Antibody design against a heavy metal transporter

The target is a heavy metal transporter from Actinomycetes, possibly just one domain of it.

Target sequence: MHTSEFVVQRMSCGGCETSVREAVSQLPGVTDVQVSAQSGRLVVTGQQPVDDAAVLAAVDAAGYRASSV

Starting antibody Fv, numbered sequentially along each chain: VH: QVQLQESGPGLVKPSETLSLTCTVSGGSISGQLWSWIRQPPGKGLEWIGYIIVGVTPNYNPSLRSRVTISVDTSKNQFSLKLSSVTAADTAVYYCARVDVSDTTNSSPFDIWGQGTMVTVSS VL: DIQMTQSPSSLSASVGDRVTITCQASQDIDDDLNWYQQKPGKAPKLLIYDADTLETGVPSRFSGSGSGTDFTFTISSLQPEDIATYYCQQSYGGSRTFGLGTKVDIK

Folding the sequences together gives this model.
Amino acid sequence: MHTSEFVVQRMSCGGCETSVREAVSQLPGVTDVQVSAQSGRLVVTGQQPVDDAAVLAAVDAAGYRASSV
Amino acid sequence: QVQLQESGPGLVKPSETLSLTCTVSGGSISGQLWSWIRQPPGKGLEWIGYIIVGVTPNYNPSLRSRVTISVDTSKNQFSLKLSSVTAADTAVYYCARVDVSDTTNSSPFDIWGQGTMVTVSS
Amino acid sequence: DIQMTQSPSSLSASVGDRVTITCQASQDIDDDLNWYQQKPGKAPKLLIYDADTLETGVPSRFSGSGSGTDFTFTISSLQPEDIATYYCQQSYGGSRTFGLGTKVDIK
């Protein structure tokens, strides 16, 4: 079980959380996604280390920007 | 070095479906954000949509009802289908990679294919 | 929907001239702005990202500035190989919008 943490910029609403969660949850190997619009925190869990680049790409596709912690 | 090559028919009849493929070489298609962009002759650029392997694509709202973007990981390719085409869909079509690294905030199109001309004509 | 107003639509200048192109966004887009060069018959090429950061391998005569709504692209000394159309493109939010382009010619 592996977790990776990210900061998502400009995420200010519940719809934003849903969009980010849905995009990241679809990535291969992801088993859990925790996201908070209040803190901008995104935590991604998988059985193998998740490709950080894939997470950044999924967040961008949802309309936001992320960076690794 | 990643390279992109568009392919597909250069002539499409009105009301039919435009279908293009982008072949990715020099890198994996997985874990990257890919896009289609088009440019009508003598005009500006229009973004069509994005895809990442395993994730529902994101489309330009003006085209969303007619656009499908898909990925074939076994061939290292992603594709564009645009249904119900008209003469207004005549353009050069580009595939591109979006740079989503930690070091950029503006997520530019950093790698482009050479483009392929598609003409919609009877 | 974010509109990008690019000026001028075309210009002619002499070799060695300073060339300035502007883009105005319809809302605050922070520094989420990119500049591309497109030579006739070629795909666009990224020159500048984050409004002011040169892409690797891009000559230093190219520069960008601005944030918020007003952005400027400058060629400090125009060269013959700079004949092209230049586009700004915003990347704020879930979509991408390009300016209409500025065609740069040598007179």

Every structure and binding outcome here is predicted, and none has been measured.

1. What do heavy-chain D102E and light-chain R96W do together? Asp102 contacts target Ser67 and the Ser68 backbone, while Arg96 forms a salt bridge with target Asp60 near Arg65. Prediction: binding is sharply reduced. No reliable pose emerges. Losing the salt bridge may matter, but the two substitutions cannot be separated.

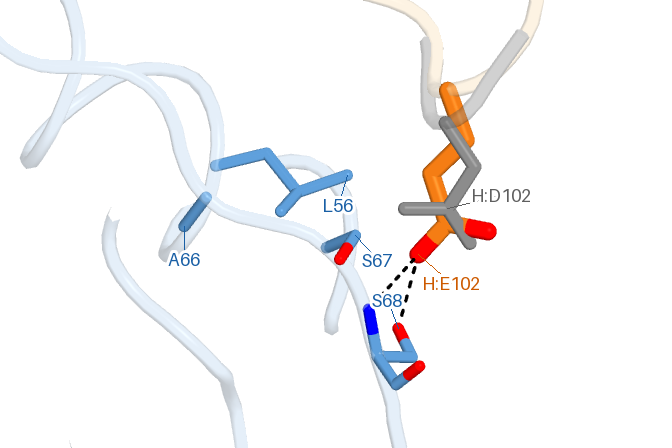
Heavy-chain D102E near target Ser67 and Ser68, with the old side chain gray, the new one orange and target residues blue. The close-ups each come from a single predicted structure, whose polar contacts are dashed; some don't hold up in repeat predictions, and the text doesn't count them.

2. How does heavy-chain V55T fare? Val55, in CDR-H2, rests against target Ala23, Gln26 and Leu27. Prediction: the variant is expected to be a weaker binder. Threonine keeps only the Gln26 contact. It has nearly valine's shape, so its hydroxyl probably suits this greasy patch poorly.

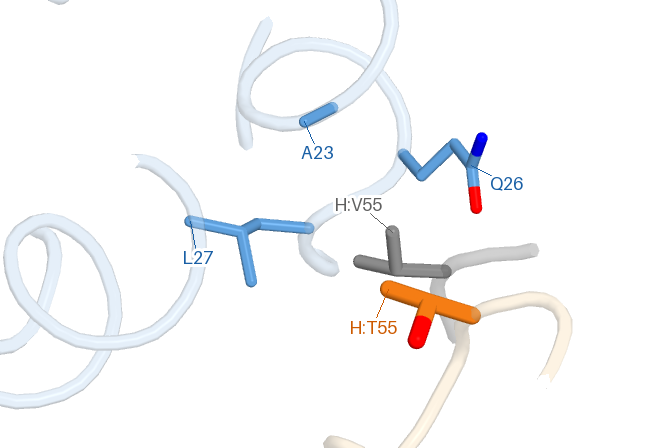
Heavy-chain V55T with target Ala23, Gln26 and Leu27.

3. What about light-chain S91R? Ser91, in CDR-L3, hydrogen-bonds to target Arg65. Prediction: binding is improved, and this design becomes the parent. Arg91 forms a salt bridge with target Asp60 and a hydrogen bond to the Tyr64 backbone. These apparently outweigh its closeness to positively charged target Arg10 and the hydrogen bonds lost to Arg65 and Ser68.

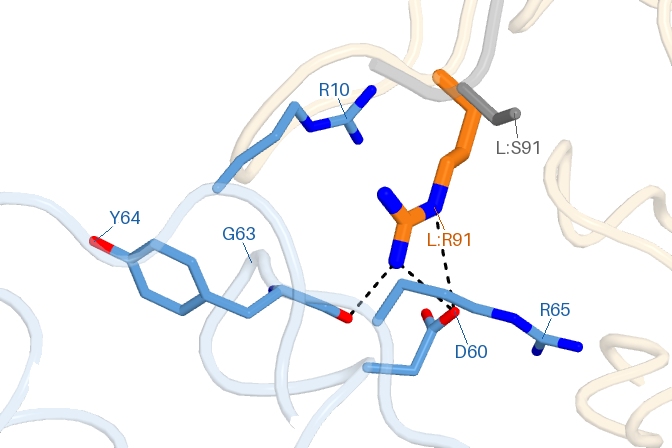
Light-chain S91R with target Arg10, Asp60, Tyr64 and Arg65.

4. What comes of heavy-chain Q32E/L33S/T104W? Gln32 grazes target Ala57, Leu33 lies against Asp60, and the Thr104 backbone hydrogen-bonds to Arg65. Prediction: the combination is computed to be strongly unfavorable. Trp104 spreads over target Val7, Gln9, Arg65 and Ser67, but Glu32 has no lasting contact and Ser33 leaves Asp60. Lost leucine packing is one possible cause.

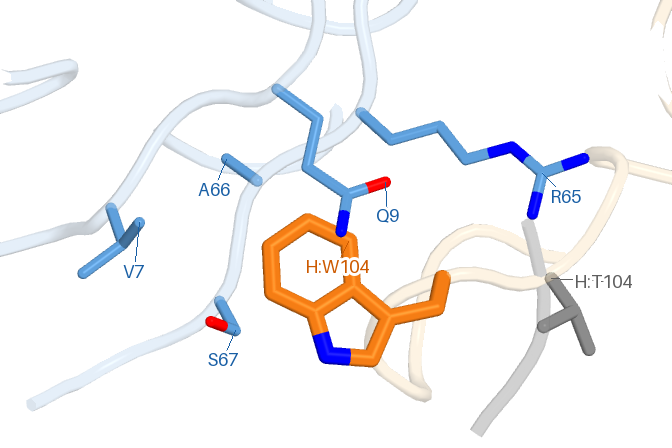
Heavy-chain T104W by target Val7, Gln9, Arg65 and Ser67, with the old binder overlaid on the new pose.

5. How does light-chain R91H/Y92Q compare with the parent? Arg91 holds target Asp60 and the Tyr64 backbone, and Tyr92 leans on Arg10. Prediction: binding is reduced. His91 offers only a hydrogen bond to Asp60, and Gln92 hardly reaches Arg10. Losing either the charge pair or the aromatic surface could be responsible.

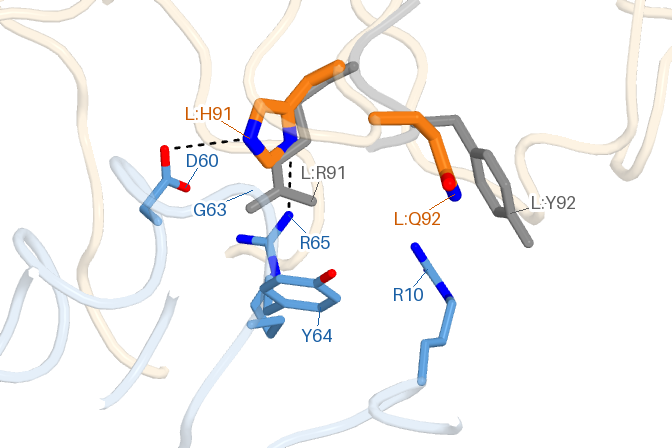
Light-chain R91H/Y92Q with target Arg10, Asp60 and Tyr64.

6. What happens with heavy-chain I52Y/N58T? Ile52 covers target Ala57 and Ala58, and Asn58 hydrogen-bonds to the Ala61 backbone. Prediction: a much weaker binder is expected. Tyr52 reaches target Asp51, Ala53 and Ala54, but Thr58 loses the hydrogen bond, and heavy-chain Val55 and Val100 shed contacts. The bulky ring may unsettle the fit along this helix.

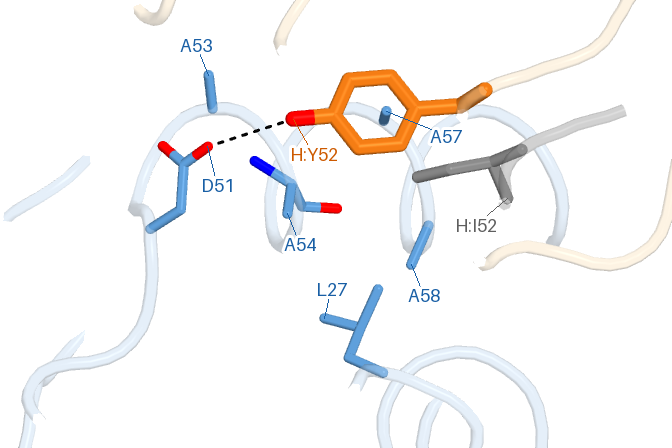
Heavy-chain I52Y with target Asp51, Ala53, Ala54, Ala57 and Ala58.

7. Where does heavy-chain N105D with light-chain R91Q lead? Asn105, in CDR-H3, brushes target Gln9 and Arg65, while Arg91 binds Asp60 and Tyr64. Prediction: binding is greatly reduced. Asp105 makes a backbone hydrogen bond to Arg65 but no salt bridge, and Gln91 only skims Arg65. The lost Arg91 interactions plausibly contribute.

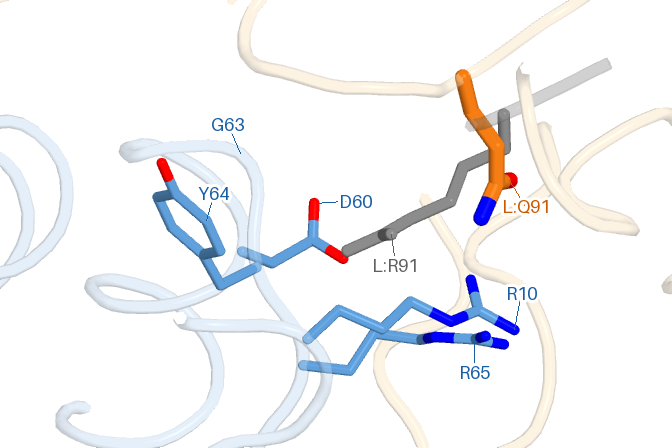
Light-chain R91Q with target Asp60, Tyr64 and Arg65.

8. What does light-chain R91W do alone? The parent's arginine pairs with target Asp60 and the Tyr64 backbone. Prediction: the substitution is computed to be unfavorable. Tryptophan lies against Asp60, Gly63 and Tyr64, but this packing apparently cannot replace the polar bonds.

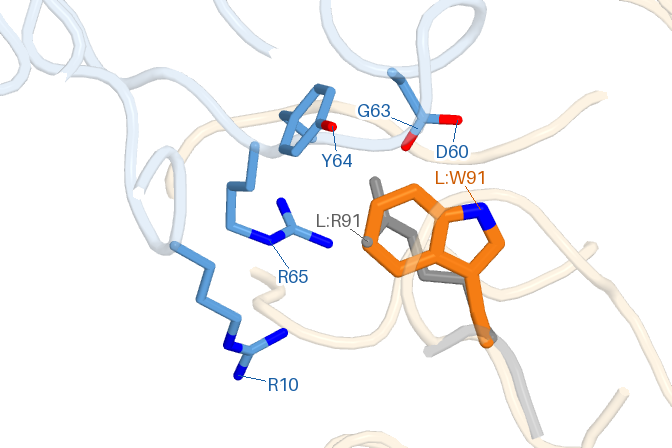
Light-chain R91W with target Asp60, Gly63 and Tyr64.

9. How does heavy-chain I52E fare? Ile52 sits on target Ala57 and Ala58. Prediction: binding is severely reduced. The complex has no dependable pose. A likely reason is that alanines offer nothing to compensate a buried negative charge.

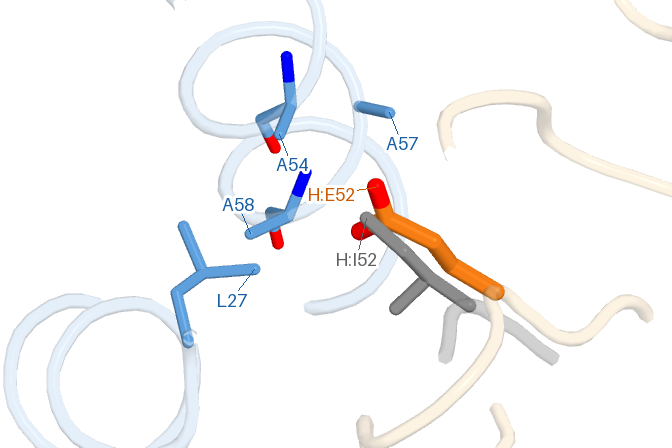
Heavy-chain I52E with target Leu27, Ala54, Ala57 and Ala58.

10. What follows from heavy-chain N105R? Asn105 lightly touches target Gln9 and Arg65. Prediction: this is expected to be a far weaker binder. Arg105 makes a backbone hydrogen bond to Arg65, which also gains salt bridges with light-chain Asp31 and Asp50. The contacts do not explain the drop, though a long positive side chain may be awkward beside Arg65.

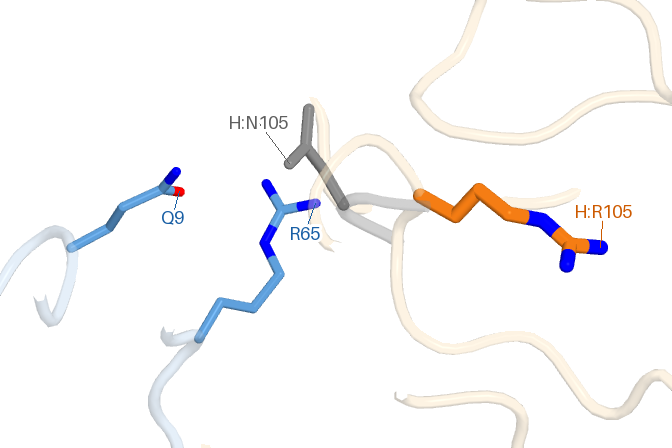
Heavy-chain N105R with target Gln9 and Arg65.

11. What about heavy-chain I52T/S107E with light-chain D32W? Ile52 covers target Ala57 and Ala58, Ser107 hydrogen-bonds to Asp60, and Asp32 forms a salt bridge with Arg10. Prediction: the set is computed to be highly unfavorable. Thr52 keeps only Ala57. Glu107 pairs with Arg65 but crowds the like-charged Asp60, and Trp32 trades the salt bridge for packing on Gln9, Arg10 and Arg65. Any of these could contribute.

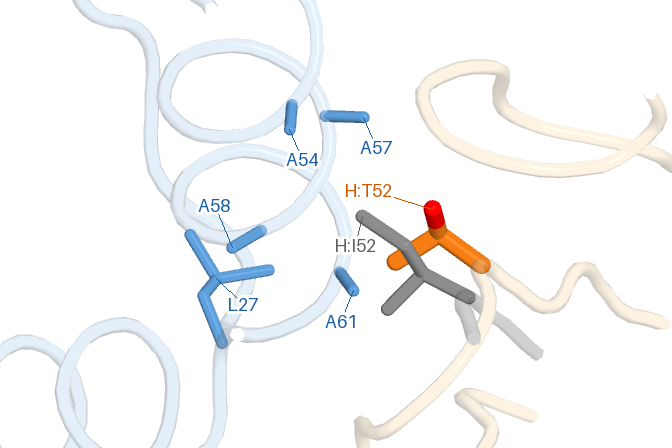
Heavy-chain I52T with target Ala54, Ala57 and Ala58.

12. What is the effect of light-chain G93Q? Gly93 just grazes target Gly63. Prediction: binding is essentially unchanged, and the parent stays. Glutamine only brushes target Arg10 and Gly63, probably too lightly to matter.

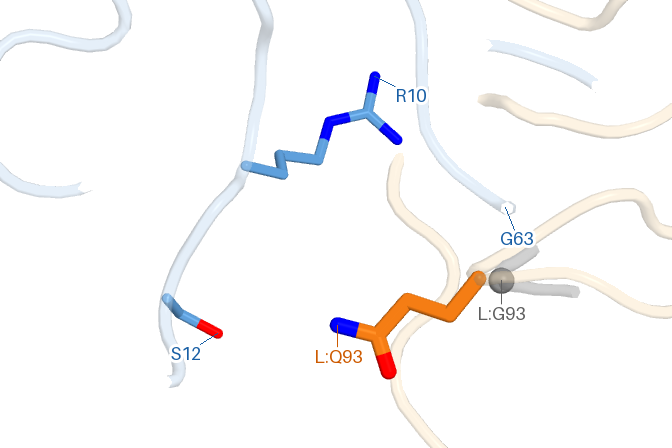
Light-chain G93Q with target Arg10, Ser12 and Gly63.

13. How does light-chain D32N/R91K compare? Asp32 pairs with target Arg10, and Arg91 with Asp60 and the Tyr64 backbone. Prediction: a weaker binder is expected. Lys91 keeps the Asp60 salt bridge but loses Tyr64 and sits near the positive Arg65, while neutral Asn32 scarcely meets Arg10. Either substitution could account for the decline.

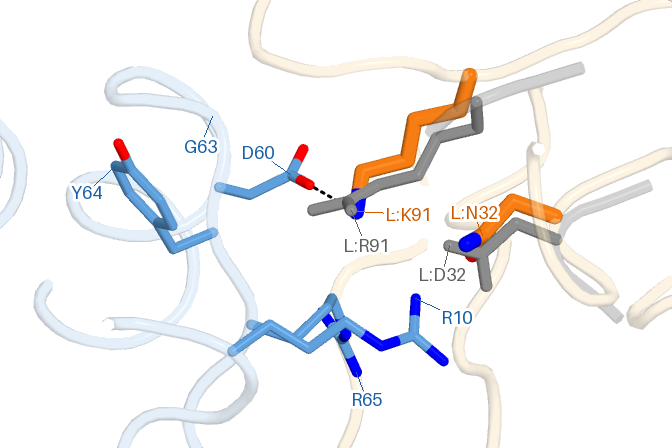
Light-chain D32N/R91K with target Arg10, Asp60, Tyr64 and Arg65.

14. What does heavy-chain T103Y do? Thr103, in CDR-H3, has no stable target contact. Prediction: binding stays about the same, and the substitution is not kept. Tyrosine finds no lasting partner either, suggesting that this position lies outside the interface.

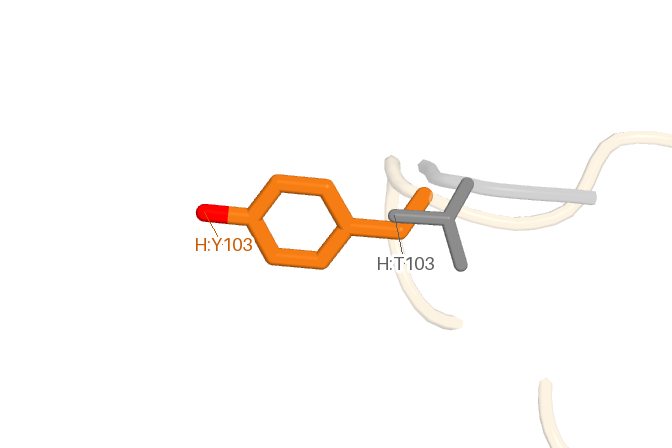
Heavy-chain T103Y, with no target residue close enough to draw.

15. And heavy-chain D99Y? Asp99, in the same loop, also lacks a persistent target contact. Prediction: the substitution is computed to be favorable, giving a new parent. Tyr99 makes no steady contact itself, but heavy-chain Asp102 exchanges its Ser67 packing for a hydrogen bond to the target's Ser68 backbone. The effect may be indirect, through loop shape or charge.

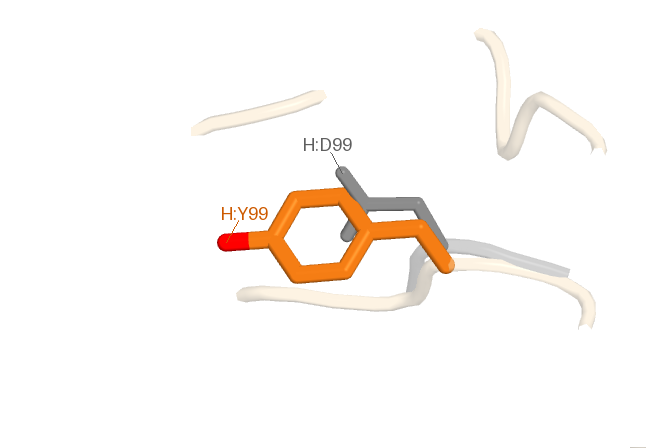
Heavy-chain D99Y, with no target residue within drawing range.

16. What happens with heavy-chain N105T? In the current parent, Asn105 rests on target Arg65 and hydrogen-bonds to it. Prediction: binding is effectively unchanged, so the parent stands. Threonine keeps the packing without the hydrogen bond, which suggests that bond adds little.

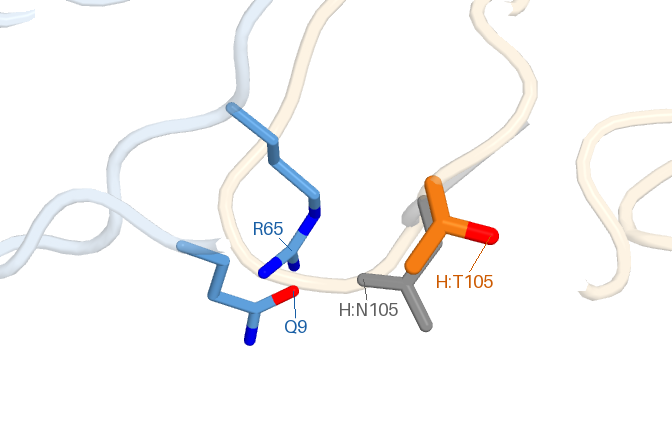
Heavy-chain N105T with target Gln9 and Arg65.

17. What comes of heavy-chain G31S/N105T with light-chain R91S? Gly31, in CDR-H1, skims target Asp51, Ala53, Ala54 and Ala57. Asn105 contacts Arg65, and Arg91 binds Asp60 and Tyr64. Prediction: this design is expected to be a stronger binder, and all three substitutions carry forward. Ser31 hydrogen-bonds to Asp51 and touches Ala54. Arg65 now has hydrogen bonds with heavy-chain Ser107 and the backbones of heavy-chain Thr105 and light-chain Ser91 and Gly93. These gains may offset the lost Arg91 salt bridge, though no single substitution can be credited.

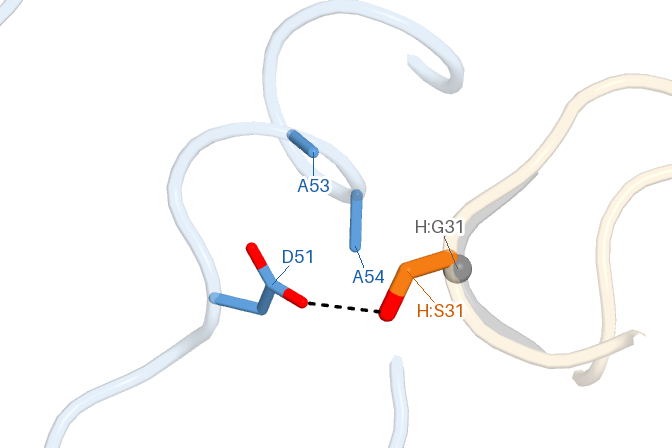
Heavy-chain G31S with target Asp51, Ala53 and Ala54.

18. How does heavy-chain Y50L/T104S fare? Tyr50, in CDR-H2, rests on target Ala61 and hydrogen-bonds to its backbone, while Thr104 has no steady contact in this parent. Prediction: binding is improved, and both substitutions are kept. Leu50 retains only the Ala61 packing, Ser104 stays off the target, and heavy-chain Asp102 gains packing on target Ser68. These small shifts do not clearly explain the gain.

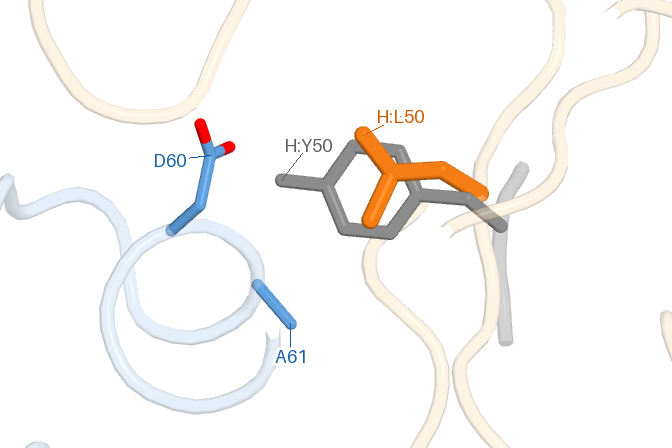
Heavy-chain Y50L with target Asp60 and Ala61.

The best design is the one from round 18, predicted to bind far more strongly than the start. It carries heavy-chain G31S/Y50L/D99Y/T104S/N105T, with the light chain back at its original sequence.

Final sequence: VH: QVQLQESGPGLVKPSETLSLTCTVSGGSISSQLWSWIRQPPGKGLEWIGLIIVGVTPNYNPSLRSRVTISVDTSKNQFSLKLSSVTAADTAVYYCARVYVSDTSTSSPFDIWGQGTMVTVSS VL: DIQMTQSPSSLSASVGDRVTITCQASQDIDDDLNWYQQKPGKAPKLLIYDADTLETGVPSRFSGSGSGTDFTFTISSLQPEDIATYYCQQSYGGSRTFGLGTKVDIK

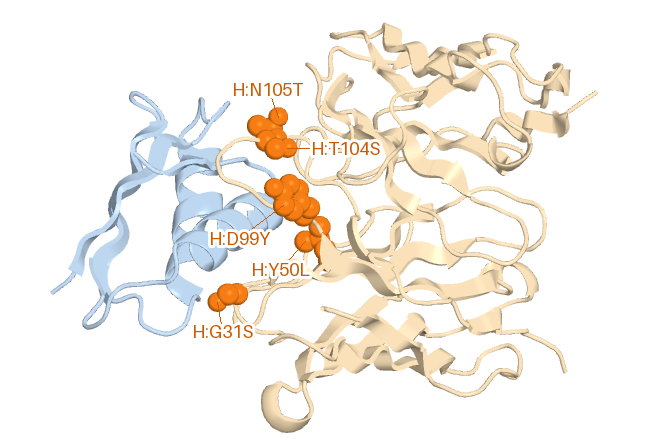
The final complex, with the target pale blue, the binder pale orange and side chains that differ from the start as orange spheres.

So what does this target want? The predictions favor compact hydrophobic side chains against its helices: heavy-chain Ile52 on Ala54 and Ala57, and Val55 on Ala23, Gln26 and Leu27, supported by Leu33, Leu50 and Val100. Polar heavy-chain residues ring this patch, with Ser31 bonding to target Asp51, Thr56 to Gln26, Asn58 to the Ala61 backbone and Asp102 to Ser68.

The best model also matches the target's charges. Light-chain Asp30 and Asp32 pair with target Arg10, alongside Tyr92, and light-chain Arg96 pairs with target Asp60. Heavy-chain Ser107 links Asp60 and Arg65, and Arg65 is further held by backbone hydrogen bonds from small residues. At light-chain 91, arginine is favored in the earlier setting, but serine serves in the final one.

The predictions argue against glutamate at heavy-chain 52, a polar side chain at 55, arginine at 105 and tryptophan at light-chain 91. Designs that remove light-chain Asp32 or Arg96 also fare worse, though always with other substitutions present. Extra contacts alone are a poor guide: salt bridges from light-chain Asp31 and Asp50 to target Arg65 arise only in designs predicted to be much weaker.